# A helical minibinder against a Mesonia acyl-CoA thioesterase

Our target is an acyl-CoA thioesterase from an unclassified Mesonia, possibly just one domain of it. Every structure and every change in binding here comes from a computer model's predictions and scoring, with nothing measured at the bench.

Target sequence: MRRSKHVALTPLQSECKIRVRFKDCDPLQIVWHGNYLVYFEDGREAFNKKYGLDYSAIYEQEGFSLPIVQSFCEHQYSLKYGDTATVKVFLCENQAAKIHFKYEIYNQHEQLCCVGETIQVFVYKRNVDKQNELSLVIPEFYRSWQKKYQLC

Starting design: GKRRRFRFRFTFLLEQLVESAYRHLSKSSSSRAKELERELVRLRDSDNYREFRRAFSKAIKLIDELKENDKDIPPEVLENMKDFLELLVEEEEV

Here is the predicted structure of the unmutated complex.
Amino acid sequence: MRRSKHVALTPLQSECKIRVRFKDCDPLQIVWHGNYLVYFEDGREAFNKKYGLDYSAIYEQEGFSLPIVQSFCEHQYSLKYGDTATVKVFLCENQAAKIHFKYEIYNQHEQLCCVGETIQVFVYKRNVDKQNELSLVIPEFYRSWQKKYQLC
Amino acid sequence: GKRRRFRFRFTFLLEQLVESAYRHLSKSSSSRAKELERELVRLRDSDNYREFRRAFSKAIKLIDELKENDKDIPPEVLENMKDFLELLVEEEEV
Repeated sequence: MRRSKHVALTPLQSECKIRVRFKDCDPLQIVWHGNYLVYFEDGREAFNKKYGLDYSAIYEQEGFSLPIVQSFCEHQYSLKYGDTATVKVFLCENQAAKIHFKYEIYNQHEQLCCVGETIQVFVYKRNVDKQNELSLVIPEFYRSWQKKYQLC
Repeated sequence: GKRRRFRFRFTFLLEQLVESAYRHLSKSSSSRAKELERELVRLRDSDNYREFRRAFSKAIKLIDELKENDKDIPPEVLENMKDFLELLVEEEEV
């Protein structure tokens, strides 16, 4: 298959609950598949809040943005209007200058509805020449964050 | 056996990788670093699977050789070049 199923996880994880809203759904009241990426974002935001990885502060203080360069989503059971979903986010182990998350989304009956992954990279914002630069090393702020959580 | 399935597509990551790699590789006087620059450009500019596969394979080999032999390019930079290149492919069971 496309992605390795056996990527090791770090101990860092979070979850949050969301209510499926009418606006998330198609006319049959089933969540439109694209909105699962929005649910991943909600989960990632909760992860970042839990572990102090504030993207706005990173941009303002360090000059880095963290764009997603790959997303993967596999749908297994439908979420529908009115469901309460639990979004679980897991930080994967890796040695490269990227952030790899895995996601699981469950409905209120603990049925697995969606699994996914995202890869983010570090892009330095260059104010002087307005040219962005992909970092080929782990930025110092992120190495410090990794050390704080014993990931390196 | 296994074979690599290449994502023969223009990507944001590939373009950014080639530009960033050039900034690091240009600091080395090594002929292998210059050859790697050329293969990364060929990879970015490839318009068929055969060219992409060839440039990819040569780039990986050159990165591995530079990791063993080059003193000008930090090993972490080379390791990340390789990791990002490997995001462009996936292995398939044959």

This 94-residue binder meets the target with two helices. From helix 2, L13 rests on target V69, Q16 and S20 lie against target L134, and R23 forms a salt bridge with target E133. From helix 5, V77, N80 and M81 gather around target L136, while F84 reaches target A97, V121, L134 and L136. S20, E76 and N80 also make hydrogen bonds to the target's backbone.

All mutations are in the binder, and each round is compared with the template, our best design so far.

## Along helix 5

We begin with E76I, and computed binding goes down sharply. The glutamate lies against target V137, hydrogen-bonds to the backbone of I138 and pairs with R143. Isoleucine can make neither polar interaction and only grazes the target, which probably explains the drop.

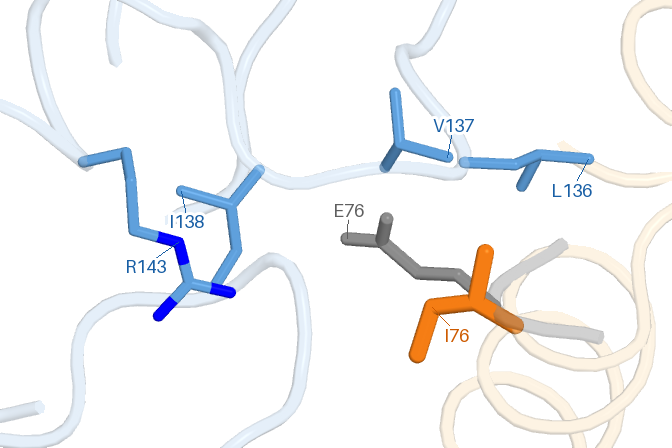
E76I beside target V137, I138 and R143, with the old side chain gray, the new one orange and target residues blue. Only one of the repeated predictions is pictured each time, with dashes for its possible hydrogen bonds; only those that persist from model to model count as bonds in the text.

Round two combines F6E, D83V, L87I and E91N, and the result is predicted to bind more tightly. On helix 5, V83 gives up the aspartate's salt bridge but packs against target A96 and K98. Position 87 trades its contacts with target Q70 for the hydrophobic I119, and binder F12 settles on target P67. Neither E6, on helix 1, nor N91 holds a steady contact. Better nonpolar packing is a plausible cause, though we cannot credit any one mutation. All four enter the template.

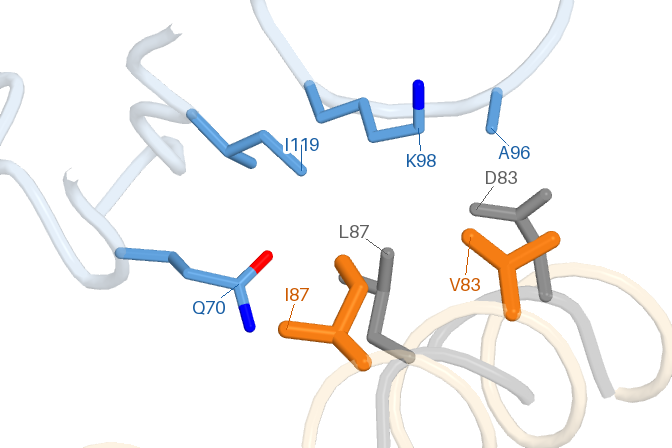
L87I and D83V with target Q70, A96, K98 and I119.

## Where helices 2 and 5 meet L134 and L136

With A21H, on helix 2, the design ranks far lower. Both alanine and histidine merely brush target L136, but neighboring S20 loses its packing against target L134 and L136. Perhaps the larger side chain disturbs how the helix sits.

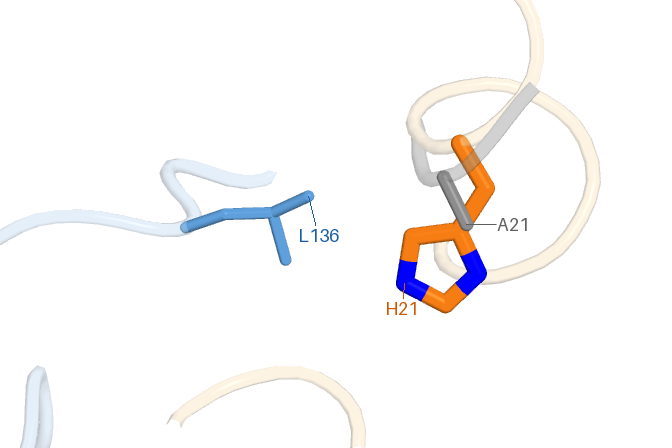
A21H near target L136.

Next come S20L, A21L, F84H and E90D, which together underperform badly in silico. L20 keeps its packing but loses serine's hydrogen bond to the backbone of target L134. H84 finds the backbone of target A97 while letting go of L136. L21 and D90 hardly reach the target, and binder F12 and L13 lose their contacts with target P67 and V69. The blame could lie in several places.

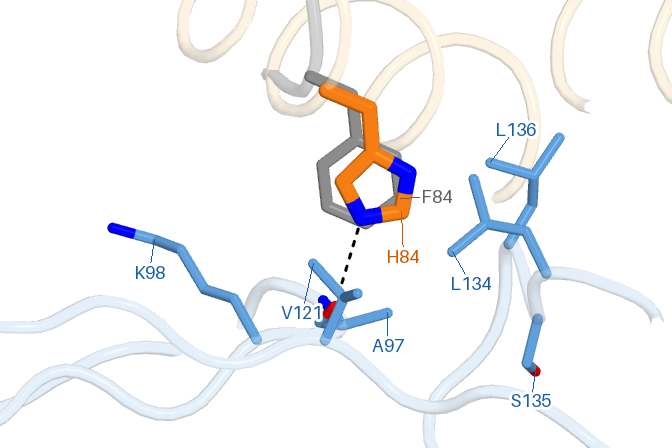
F84H among target A97, V121, L134 and L136.

## The ends of the chain

V94Q changes the last residue, and computed binding goes up. Valine has no lasting contact, while glutamine lightly touches target R2, Q70 and S71. A polar side chain may suit these polar neighbors, although such faint contacts explain little. We keep Q94. In this new template, binder E90 pairs with target K5, E90 and N91 hydrogen-bond to target Q70, and N91 also bonds to the backbone of target V69.

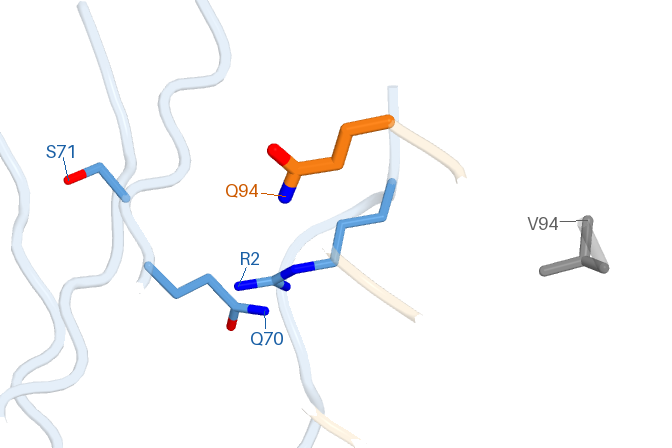
V94Q near target R2, Q70 and S71, with the old binder laid onto the new pose.

At the other end, K2L ranks about level with the template. Neither side chain engages the target from this loop, so we stay with lysine.

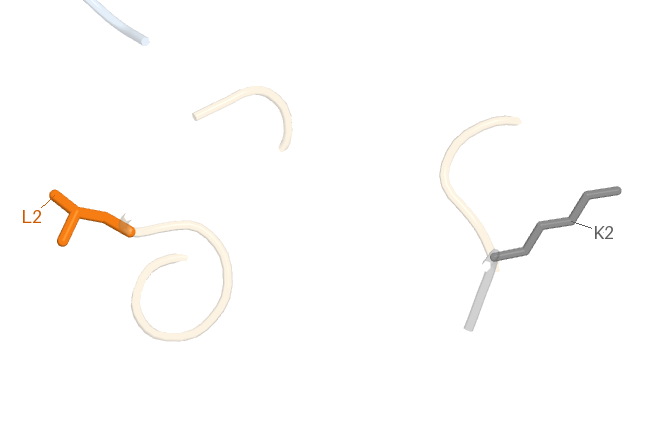
K2L, with no target residue close enough to draw.

## The face of helix 5 and the scaffold behind it

The F84L variant is predicted to bind more weakly. Of the phenylalanine's partners, target A97, V121, L134 and L136, leucine retains only L134. Binder Q16 and S20 also stop packing on that residue. Being hydrophobic is apparently not enough here: the broad ring seems necessary to span the patch.

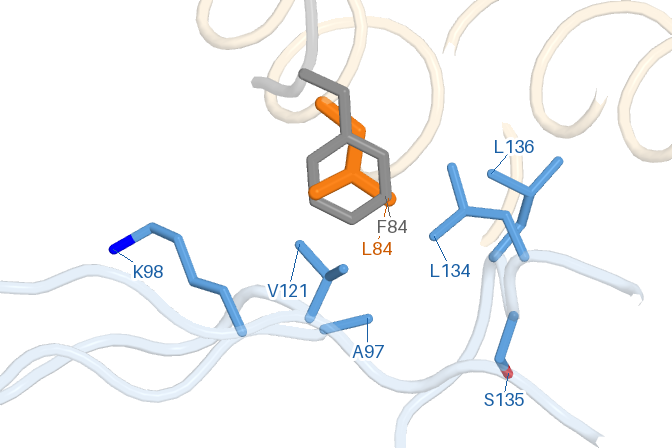
F84L among target A97, V121, L134 and L136.

One turn along, I87H is inferior by the score. Histidine keeps isoleucine's packing on target Q70 and I119 and adds hydrogen bonds to Q70 and K98. Meanwhile, binder E90 and N91 lose their bonds to target Q70, and N91 its bond to V69. Histidine may be competing with its own neighbors, so new hydrogen bonds need not bring a net gain.

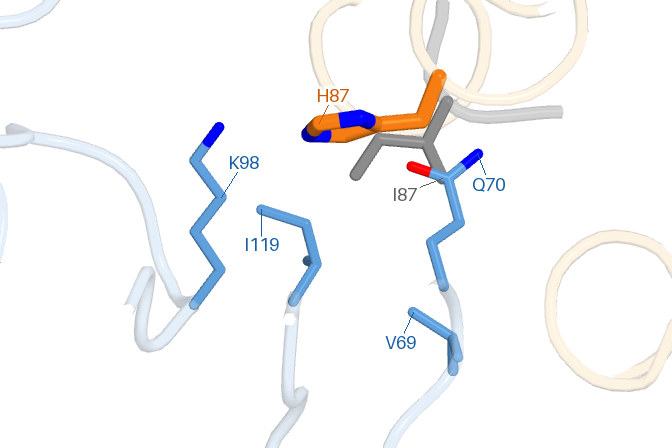
I87H with target V69, Q70, K98 and I119.

F56Y, on helix 4, leaves computed binding essentially unchanged. Neither ring has a steady contact with the target, and the template keeps phenylalanine.

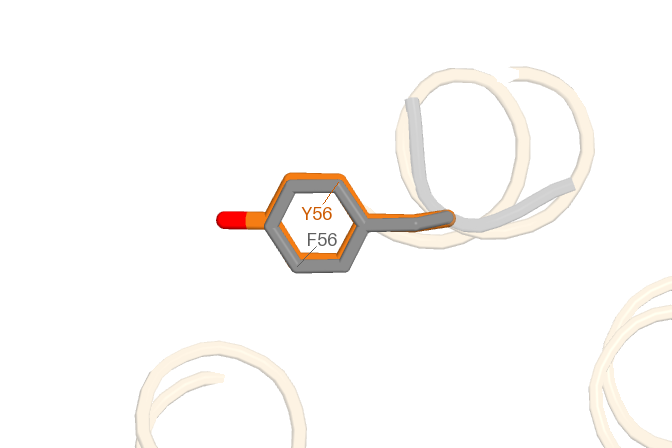
F56Y, with no target residue within drawing range.

## Helix 2 and its partners on helix 5

Round ten brings Q16W, A21N, R23S and F84W, and the design ranks much lower. The model cannot place it reliably, so we can only reason from the old contacts. Serine removes the charge that pairs with target E133, and two bulky tryptophans replace residues that lie on target L134.

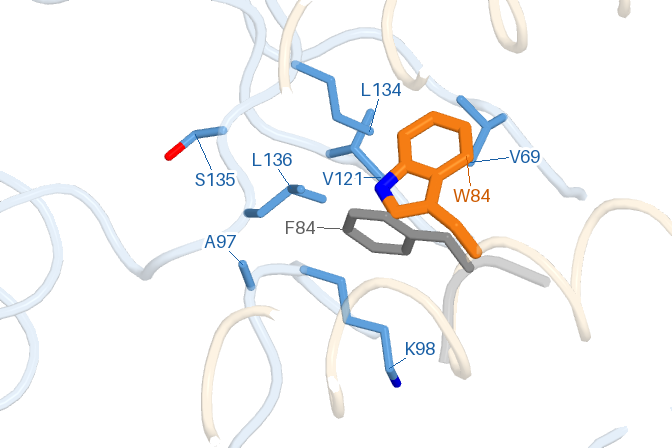
F84W with target A97, V121, L134 and L136.

Combining R23G, I87K, E90A and N91S sends computed binding steeply down, again without a trustworthy pose. The mutations remove the side chains that form salt bridges with target E133 and K5, and put a charge where isoleucine meets target I119. Glycine may also destabilize helix 2.

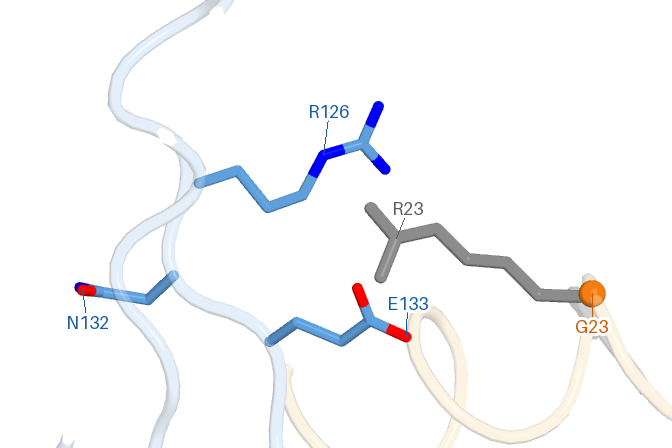
R23G near target R126, N132 and E133, with the variant laid onto the earlier design's pose.

Now we see A21L alone, and it is predicted to bind far more weakly. Leucine, like alanine, just skims target L136, so the contacts offer no explanation. Since histidine also fares badly, the likeliest reading is that position 21 has little room. This mutation alone could account for round four's drop.

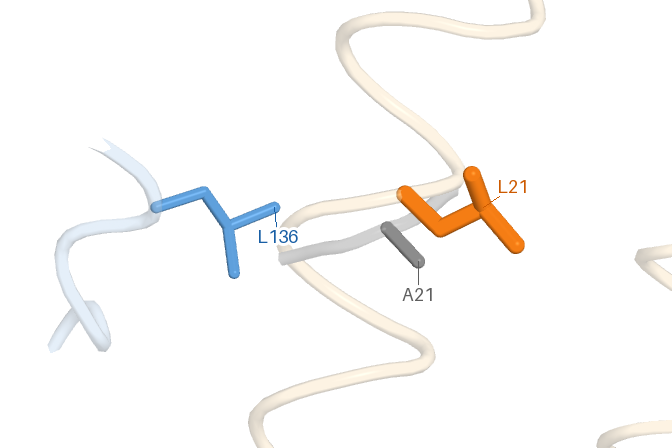
A21L near target L136.

F12L, Q16Y, H24W and F84H together underperform in silico. On helix 2, L12 loses the phenylalanine's hold on target P67 and V123, and W24 stays at the margin. Y16 leaves target L134 for V123 and the Q131 to E133 stretch, hydrogen-bonding to N132. H84 bonds to the backbone of target A97 but loses the ring's packing. The new contacts seem unable to make up for the hydrophobic ones lost.

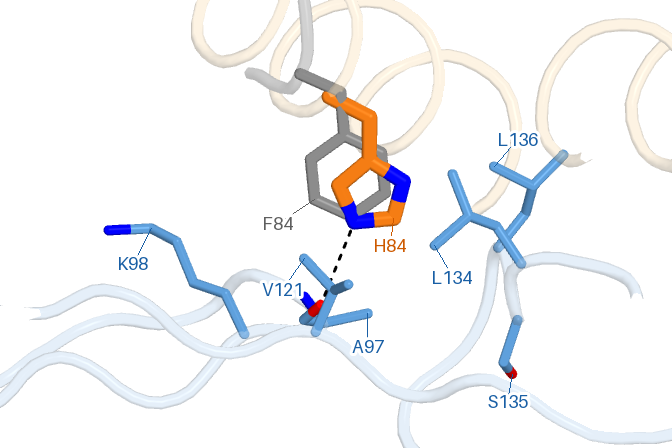
F84H beside target A97, V121, L134 and L136.

With L17Y, A21I, F84W and E90V, the design is markedly inferior by the score, and the binder shifts on the target. Y17 adds target V123 to leucine's contact with L134, but W84, despite its size, packs only on L134. V90 replaces polar bonds to target K5 and Q70 with packing on R2 and Q70. I21 remains peripheral and enlarges a position that appears cramped.

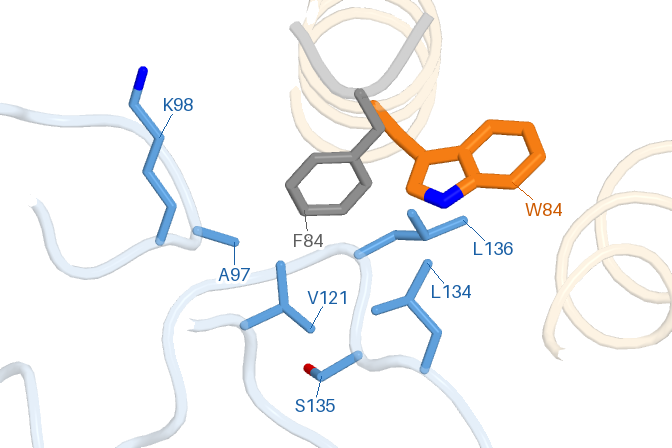
F84W among target A97, V121, L134 and L136.

The set R23T, H24F, F84A and Q94E also ranks far lower. F24 gains packing on target L136, which histidine only brushes. However, T23 loses the salt bridge to target E133, A84 scarcely reaches L134, and E94 makes no stable contact. Emptying the space the ring fills is a likely contributor.

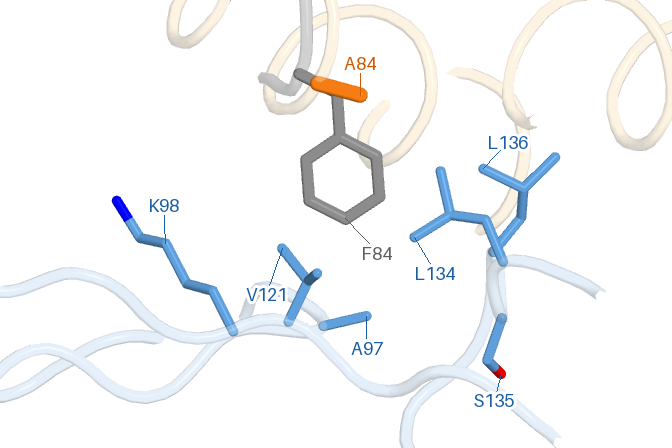
F84A among target A97, V121, L134 and L136.

Computed binding falls heavily with S20T, R23Q, F84Y and I87Y, and the placement is too uncertain to read. These changes look modest, but threonine adds bulk against target L134 and L136, and glutamine removes the charge facing E133. The tyrosines bring hydroxyls to positions that pack on target V121 and I119.

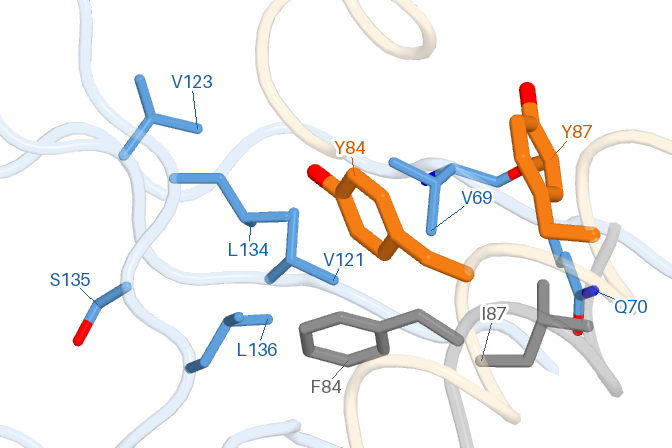
F84Y and I87Y with target V69, Q70, V121, L134 and L136.

L17V, A21D, M81Q and E90L underperform severely in silico, with no dependable pose. Valine shortens a side chain resting on target L134, and aspartate and glutamine bring polar groups near L136. Leucine cannot reproduce E90's bonds to target K5 and Q70. Any of these could matter.

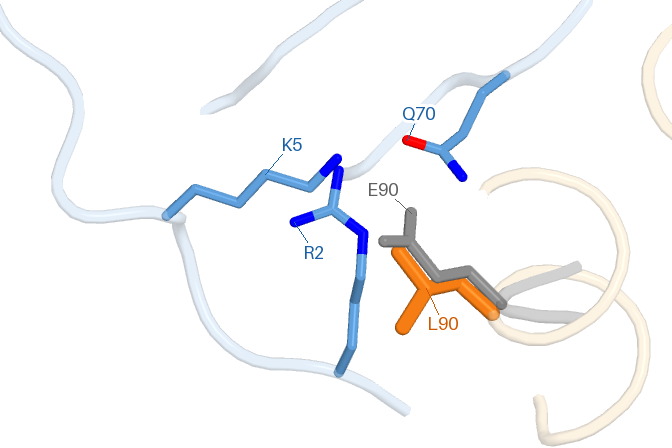
E90L near target R2, K5 and Q70, with the variant laid onto the earlier design's pose.

F12W, Q16K, D64E and V77F give a design predicted to bind more weakly. W12 extends its packing to target V69 and V121, and F77 adds target V137 to L136. K16 moves from target L134 to N132, while position 64, on helix 4, stays out of contact. The contacts do not clearly explain the decline, though leaving L134 may play a part.

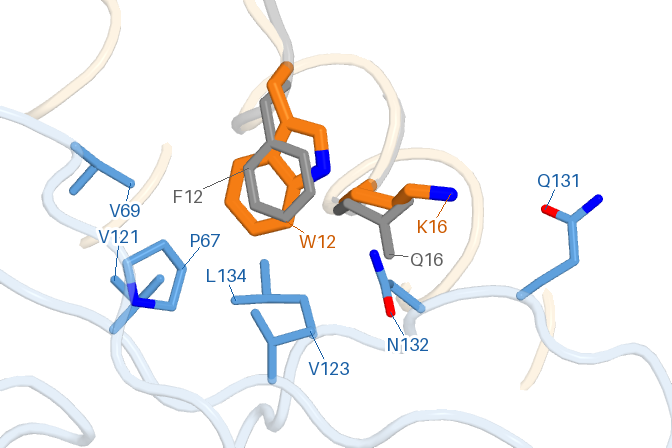
F12W and Q16K with target P67, V69, V121, V123, N132 and L134.

## The interface as a whole

The best design is the template from round five, carrying F6E, D83V, L87I, E91N and V94Q. It ranks higher than the start, and its interface is predicted with confidence.

Final design: GKRRRERFRFTFLLEQLVESAYRHLSKSSSSRAKELERELVRLRDSDNYREFRRAFSKAIKLIDELKENDKDIPPEVLENMKVFLEILVENEEQ

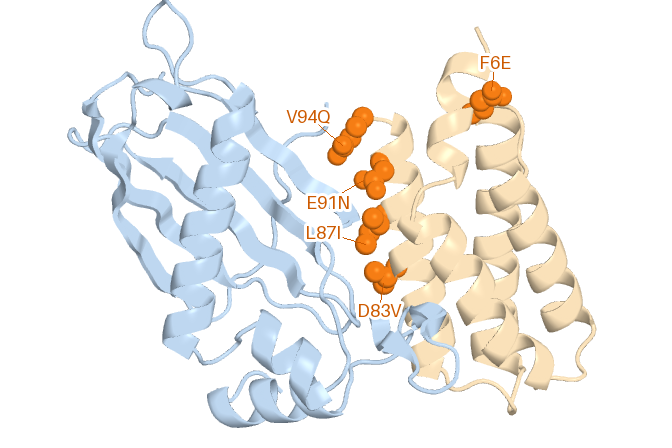
The final complex, with the target pale blue, the binder pale orange and side chains that differ from the start as orange spheres.

So what does this target want? The predictions favor a hydrophobic center over target L134 and L136, with phenylalanine at binder position 84 and support from L17, V77 and M81. Binder F12 and L13 extend that cover to target P67, V123 and V69, and the branched V83 and I87 reach target A96, K98 and I119.

Around this center, they favor polar side chains with definite partners. Binder S20, E76 and N80 bond to the target's backbone, R23 pairs with target E133, and E90 and N91 engage target Q70, with glutamine at 94 nearby. Single mutations support the choices at 21, 76, 84, 87 and 94, while the others rest on modelled contacts and combined changes.

The predictions argue against enlarging A21, replacing F84, making position 76 hydrophobic, or placing a histidine at 87, where it may displace its neighbors' hydrogen bonds.